Designing an antibody Fv against an ArsR-type helix-turn-helix protein

The binder covers an acidic stretch near the N-terminus of its target, together with the end of a helix from much later in the chain. The target is an HTH arsR-type domain-containing protein from Actinomycetes, possibly represented here by a single domain. All structures are computed, and every verdict on binding comes from a prediction about the interface, not from a measurement.

Target sequence: MLPEPEVDEIELPAVLFALSDPFRLAIVSALRDGGERPSGELAGDTPKSTHSHHLRTLREAGVTRTRQVGTRCMISLRADALHARFPGLLDAVLTATPVTA

Starting Fv: VH: EVQLQESGPSLVKPSQTLSLTCSVTGDSVTSRRWSWIRKFPGNKLEYMGYIDRKGNAYYHPSLKSRISITRDTSKNQYYLQLNSVTTEDTATYYCASPDGDVWGAGTTVTVSS VL: DIVLTQSPATLSVTPGDSVSLSCRASQSVGNRLHWYQQKSHESPRLLIKYATARESGIPSRFSGSGSGTDFTLSINSVETEDFGMYFCQQRSSKLATFGGGTKLEIK

A model of the two together, with the target as the first chain:
Amino acid sequence: MLPEPEVDEIELPAVLFALSDPFRLAIVSALRDGGERPSGELAGDTPKSTHSHHLRTLREAGVTRTRQVGTRCMISLRADALHARFPGLLDAVLTATPVTA
Amino acid sequence: EVQLQESGPSLVKPSQTLSLTCSVTGDSVTSRRWSWIRKFPGNKLEYMGYIDRKGNAYYHPSLKSRISITRDTSKNQYYLQLNSVTTEDTATYYCASPDGDVWGAGTTVTVSS
Amino acid sequence: DIVLTQSPATLSVTPGDSVSLSCRASQSVGNRLHWYQQKSHESPRLLIKYATARESGIPSRFSGSGSGTDFTLSINSVETEDFGMYFCQQRSSKLATFGGGTKLEIK
């Protein structure tokens, strides 16, 4: 299982750092409607090693969850955890983030 | 479904060591932080300590000289050892996740001569 | 140690009444304050996490409010199954602490 913090271990500075990058914001925005998406669909034109680093940063901050299905990693937001820890934060970030096609 | 079950003696004599086992089913003992909590007569709860995912244990300062929390990953169990017990250690002992979403049924331990 | 003071110690009510239980922390815990119910011969049951977030499966008549040092658990229209002990717990420090509890009993 890939490491992610328990809900109680999620800290605001780590979350803010994870969200302070335009590529990581694009990943979060792509996940805004809920559900899971394969990690490859979230990459866009980003090089594979850079994309893996972005996913790790989001996961270790507690922003995303990774579920392994065979050789695929399915990525989703930990929206309930973020809403519980920081009410309103995810909504504000998504409101401020342009929706990309 | 994750389930926790405490086991151990119901009676321990003063000055002896209290040893309890928590059996974890439906999850791995290494996947979460796992806690020991006790409830005294008079309905007071005390958070005793936890063992983290790496196997490091953290204890309430009032117990640190007498308490040990360990685990056995092959049996999927974690343990409480409380040394030099007194009648003040009479309580119902619970194993629990630190987020409080999963609890064992509890085991009542009486410390009496 | 962060001390949590719960009041009242006992609250006697008739089913259908709405009630509020108080938990006061000796120093700020942010929103890392949780509420548990414990009925006779049962294990504690998580009701509210992080001051305001209802745990899955908890009836909507339970709600939490507050932040920092002052927290409230509200029960709108108490039902007969709600009688028992209520504890607050903080987890802002490395080790959690519990309040002394409020007993909710039938009048």

Numbering runs sequentially along each chain. The prefixes H: and L: mark the binder's heavy and light chains, and target residues have no prefix. Initially the heavy chain faces E6, D8 and E9, while the light chain spans V7, D8, I10, E11, A84 and R85. Each round edits the best design so far, called the parent.

Round 1. After L:R91E, the binder is predicted to hold the target more loosely than the parent does. In CDR-L3, L:R91 lies against D8 and forms a salt bridge with it. Glutamate would set one carboxylate beside another, so repulsion is a likely cause, although the variant has no reliable pose to confirm it. The edit is discarded.

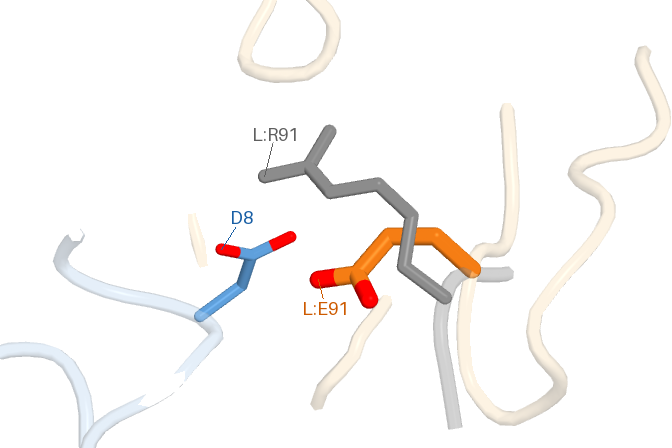
L:R91E beside target D8, with the old side chain in gray, the new one in orange and the target in blue. The close-ups each come from a single predicted structure, whose polar contacts are dashed; the text goes by what most predictions agree on, which may be fewer bonds.

Round 2. L:R32H is expected to make little difference to binding. This CDR-L1 arginine forms a salt bridge with E11 and hydrogen bonds to the backbone of D8 and I10, but also presses against the like-charged R85. Histidine exchanges all this for a hydrogen bond to R85. Nearby, L:Y50 gains packing on D8 and L:N31 loses its bond to the R85 side chain. Relief from repulsion may offset the lost attraction, and the parent stays.

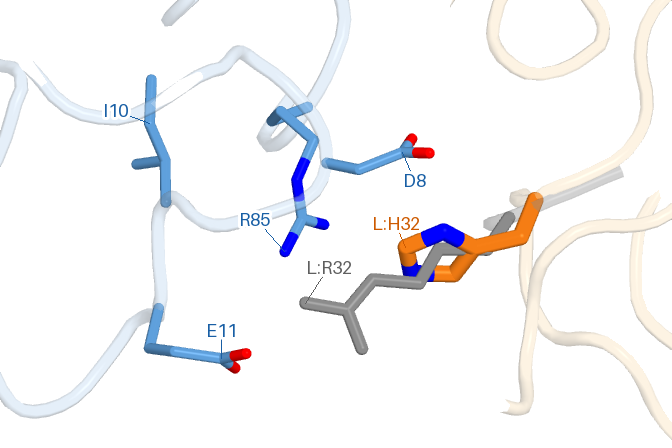
L:R32H with target D8, I10, E11 and R85.

Round 3. Once H:D99H and L:Y50K are made, the predicted interaction with the target is severely undermined. In the parent, H:D99 of CDR-H3 sits near the like-charged E6. L:Y50 of CDR-L2 rests on V7, A84 and R85 while hydrogen bonding to the side chain and backbone of D8. Losing that ring could outweigh any electrostatic relief, but no dependable pose emerges and the edits cannot be separated. Neither is kept.

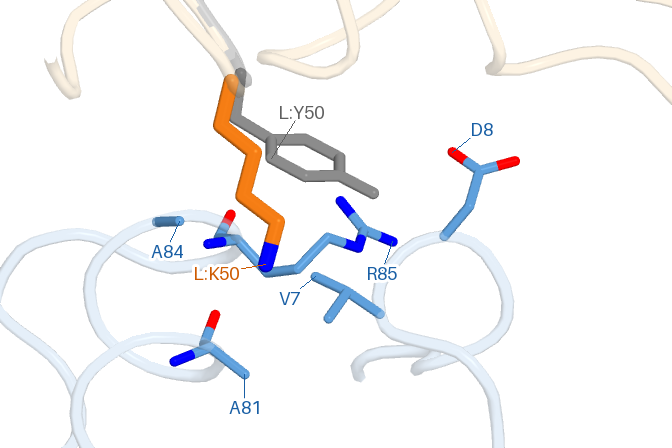
L:Y50K, overlaid on the parent's pose, with target V7, D8, A81, A84 and R85.

Round 4. The L:R32K variant's modelled binding outperforms the parent's. Lysine retains the salt bridge to E11, the hydrogen bond to the D8 backbone and the close approach to R85, giving up only the bond to I10. Elsewhere, H:R32 gains packing on E6. A smaller charged group may fit more easily between E11 and R85, preserving an attraction that histidine sacrifices. This variant becomes the parent.

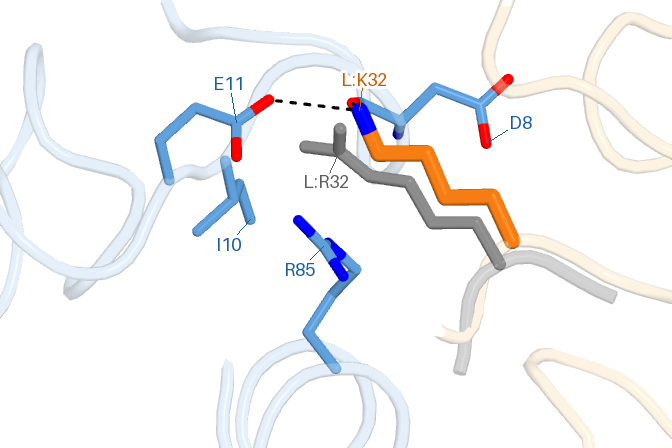
L:R32K with target D8, I10, E11 and R85.

Round 5. The variant combining H:R32D, L:H34K and L:Y50I is predicted to bind the target far worse. Aspartate reverses the CDR-H1 charge that pairs with E6, and isoleucine lacks the hydroxyl that tyrosine offers D8. L:H34, in CDR-L1, only grazes D8, so lysine there has little contact to lose but may be hard to accommodate. With no trustworthy pose and no edit isolated, the cause remains open. All are dropped.

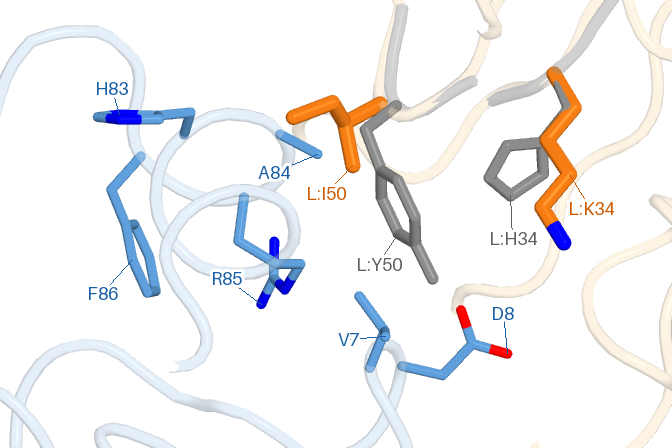
L:Y50I and L:H34K, superimposed on the parent's pose, with target V7, D8, H83, A84, R85 and F86.

Round 6. After H:R53W, the binder is expected to grip the target much more loosely than the parent does. H:R53 reaches from CDR-H2 to form salt bridges with E6 and E9. A bulky, neutral indole cannot replace those pairings and may crowd the acidic stretch, though the complex is too uncertain to show this. Arginine stays.

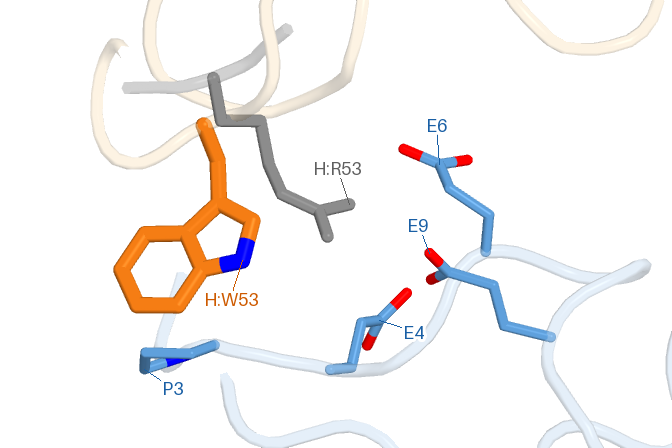
H:R53W with target P3, E4, E6 and E9.

Round 7. L:Y50R is predicted to impair binding severely. Here the tyrosine is replaced alone, so the loss belongs to this position. Arginine might in principle pair with D8, but it would also bring positive charge toward R85 and remove the ring that covers V7 and A84. No convincing pose is found, and the edit is rejected. The site appears to need more than a partner for its acid.

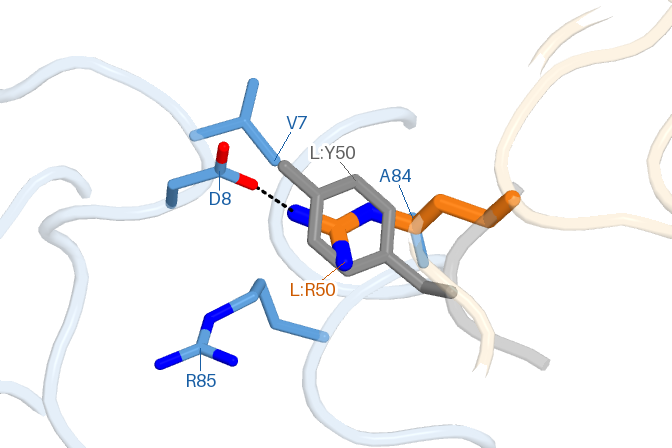
L:Y50R with target V7, D8, A84 and R85.

Round 8. With H:R32Y, H:P98N and L:Y50M in place, the computed interaction is greatly weakened. In the parent, H:R32 and the CDR-H3 residue H:P98 both lie against E6. Tyrosine removes the charge, asparagine may loosen the loop, and methionine at L:50 cannot reproduce the hydrogen bonding to D8. Any of these could contribute, and the variant cannot be placed reliably. The parent is unchanged.

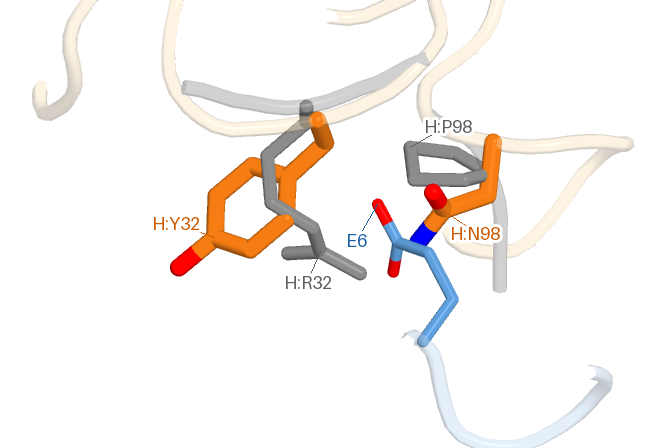
H:R32Y and H:P98N, laid over the parent's pose, with target E6.

Round 9. The H:R32W variant's predicted binding falls far below the parent's, and its pose is uncertain. Tryptophan offers ample surface for packing against E6 but cannot form the arginine's salt bridge. Together with the aspartate and tyrosine variants, which also carry other edits, this suggests that positive charge matters here. The edit is not retained.

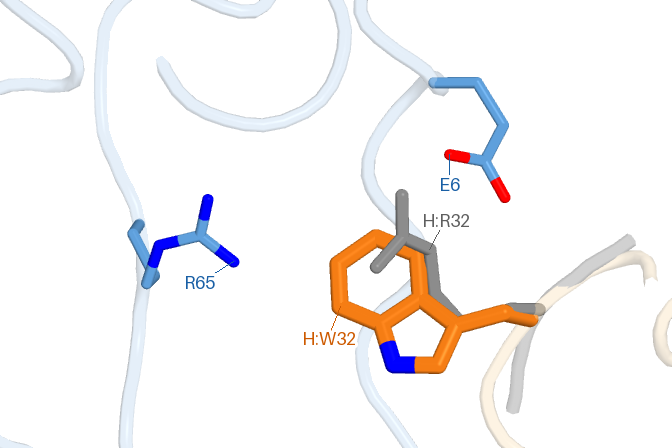
H:R32W, overlaid on the parent's pose, with target E6 and R65.

Round 10. The variant carrying L:N31I and L:Y50S is expected to bind much worse. The CDR-L1 amide of L:N31 hydrogen bonds to R85 and to the backbone of A84 and R85, which an isoleucine side chain cannot do. Serine at L:50 keeps a hydroxyl but lacks tyrosine's reach and surface. Both edits plausibly loosen the hold on this helix end, although no firm pose supports the inference. Both are discarded.

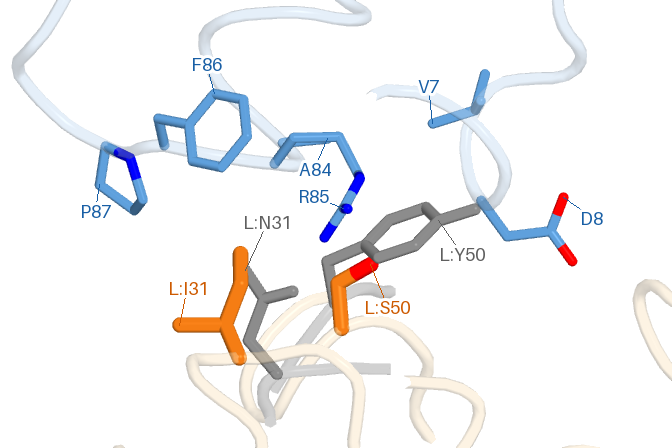
L:N31I and L:Y50S with target V7, D8, A84, R85, F86 and P87.

Round 11. After H:R33K and L:A53T, the binder is predicted to hold the target more tightly than the parent does. In CDR-H1, H:K33 keeps the packing and backbone hydrogen bond with E6, but its salt bridge moves from D8 to E9. In CDR-L2, threonine rests on A84 as alanine did. Since L:R91 already pairs with D8, the shift may distribute charge better, though threonine could equally contribute through a closer fit. Both edits pass into the new parent.

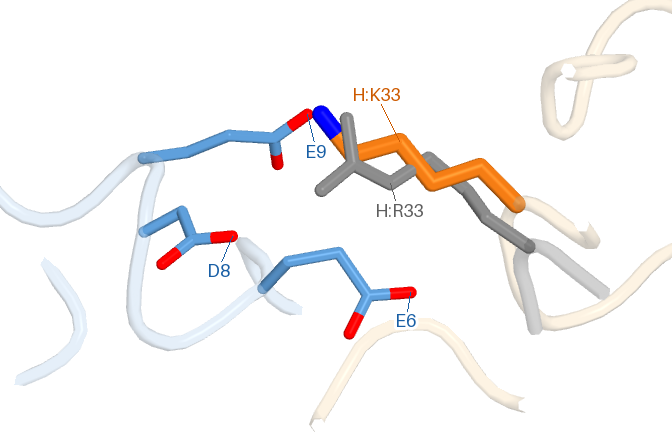
H:R33K with target E6, D8 and E9.

Round 12. H:P98H weakens the computed binding. Proline lies against E6, whereas histidine loses that contact and merely brushes D8. The salt bridge from H:R32 to E6 also disappears, as does the packing of L:R91 on D8. The compact, rigid proline seems to support its neighbours' contacts as well as its own, and it remains in place.

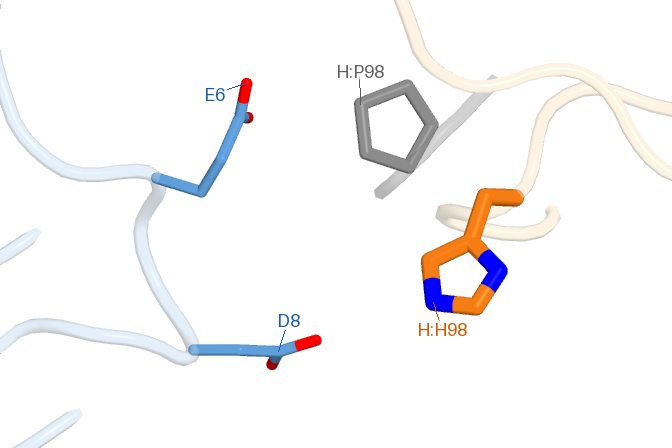
H:P98H with target E6 and D8.

Round 13. Once H:A57T is made, the modelled interaction stays about as it is in the parent. Neither alanine nor threonine at this CDR-H2 position makes lasting contact with the target, which is consistent with a neutral result. The edit is not carried forward from this round.

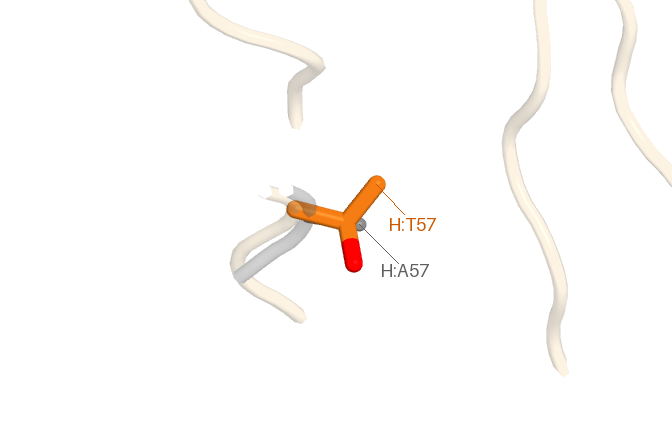
H:A57T, with no target residue near enough to be drawn.

Round 14. The variant with H:A57T, H:Y58F and L:A96Q surpasses the parent in predicted binding. None of these positions, in CDR-H2 and CDR-L3, touches the target steadily before or after, so the contacts do not explain the gain. H:A57T alone is neutral, which points to the other edits or to the combination, perhaps acting through loop shape. All three enter the new parent.

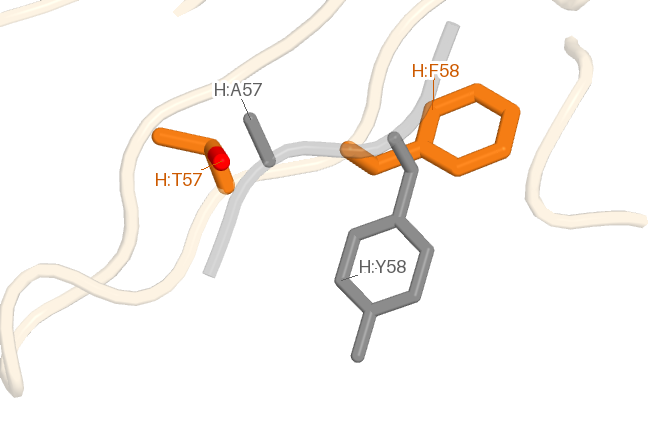
H:A57T and H:Y58F, with no target residue close enough to appear.

Round 15. The variant bearing H:S31Y, H:R53K and L:L95P is predicted to bind worse. In this parent H:R53 only skims E4, and lysine gains a salt bridge to E6. However, E6 loses its salt bridge with H:R32, its backbone hydrogen bond with H:K33 and its packing with H:P98, while L:Y50 gains packing on D8. H:31 in CDR-H1 and L:95 in CDR-L3 stay out of steady contact. The new pairings apparently fail to repay the losses, and the edits are dropped.

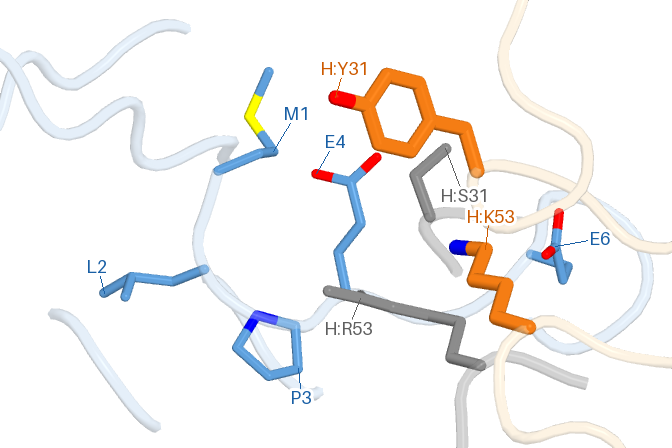
H:R53K and H:S31Y with target M1, L2, P3, E4 and E6.

Round 16. After H:S31Y and H:P98H, the binder is expected to hold on less tightly than the parent does. Tyrosine finds no stable contact, and histidine again leaves E6 for a glancing touch on D8. The H:R32 salt bridge and H:K33 backbone bond to E6 are lost, although L:Y50 gains packing on D8. The resemblance to round 12 suggests that H:P98H may be sufficient explanation. Neither edit is kept.

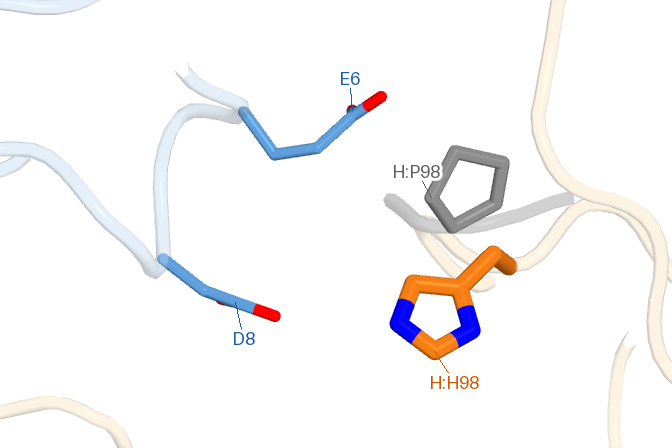
H:P98H beside target E6 and D8.

Round 17. L:L95P greatly impairs the modelled binding. Neither leucine nor proline has steady contact with the target, yet E6 loses the same interactions with H:R32, H:K33 and H:P98 as in round 15. Proline may reshape CDR-L3 and thereby displace the adjoining heavy-chain loops. The milder loss in round 15 could reflect partial compensation by the accompanying edits. Leucine stays.

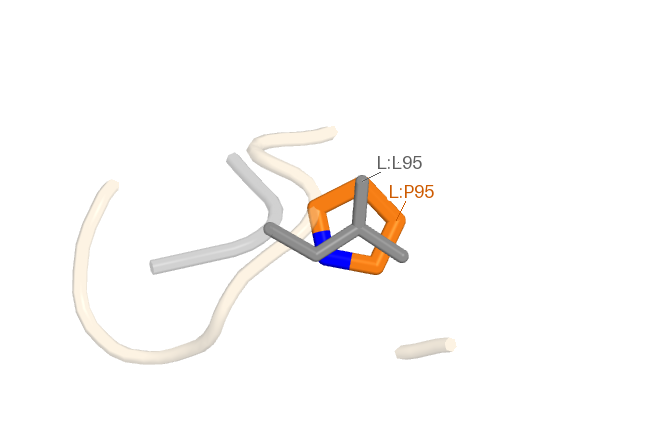
L:L95P, with no target residue within drawing range.

Round 18. Once L:N31Y, L:K32N and L:R91G are made, the predicted interaction is badly undermined. These edits remove the amide that bonds to A84 and R85, the charge paired with E11 and the side chain paired with D8. No credible pose results, so their separate effects are unknown, and the parent stands.

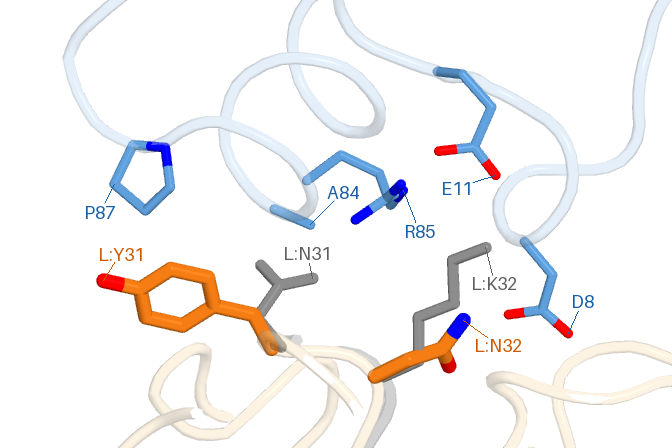
L:K32N and L:N31Y, superimposed on the parent's pose, with target D8, E11, A84, R85 and P87.

The best design overall is that of round 14, carrying H:R33K, H:A57T, H:Y58F, L:R32K, L:A53T and L:A96Q. It is predicted to bind far better than the starting Fv, with moderate confidence in the modelled interface.

Final Fv: VH: EVQLQESGPSLVKPSQTLSLTCSVTGDSVTSRKWSWIRKFPGNKLEYMGYIDRKGNTFYHPSLKSRISITRDTSKNQYYLQLNSVTTEDTATYYCASPDGDVWGAGTTVTVSS VL: DIVLTQSPATLSVTPGDSVSLSCRASQSVGNKLHWYQQKSHESPRLLIKYATTRESGIPSRFSGSGSGTDFTLSINSVETEDFGMYFCQQRSSKLQTFGGGTKLEIK

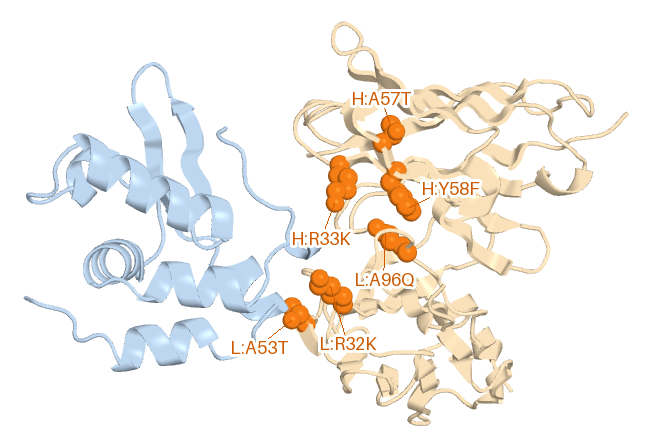
The final complex, with the target in pale blue, the binder in pale orange and side chains that differ from the start as orange spheres.

The predictions favor positive side chains spaced along the target's acidic stretch: arginine at H:32 for E6, arginine at L:91 for D8, lysine at L:32 for E11 and, on less direct evidence, lysine at H:33 for E9. Proline at H:98 appears to support the hold on E6. At the helix end, they favor tyrosine at L:50, which joins packing on V7, A84 and R85 with hydrogen bonding to D8. The amide of L:N31 and a small residue at L:53 complete this patch, although neither is tested alone.

The predictions disfavor acidic side chains at the positions that pair with the target's acids, tryptophan at H:32 or H:53, and histidine at H:98. Every variant lacking L:Y50 also fares far worse in the models. Positions without target contact need care as well, since proline at L:95 is predicted to disrupt the hold on E6 from a distance.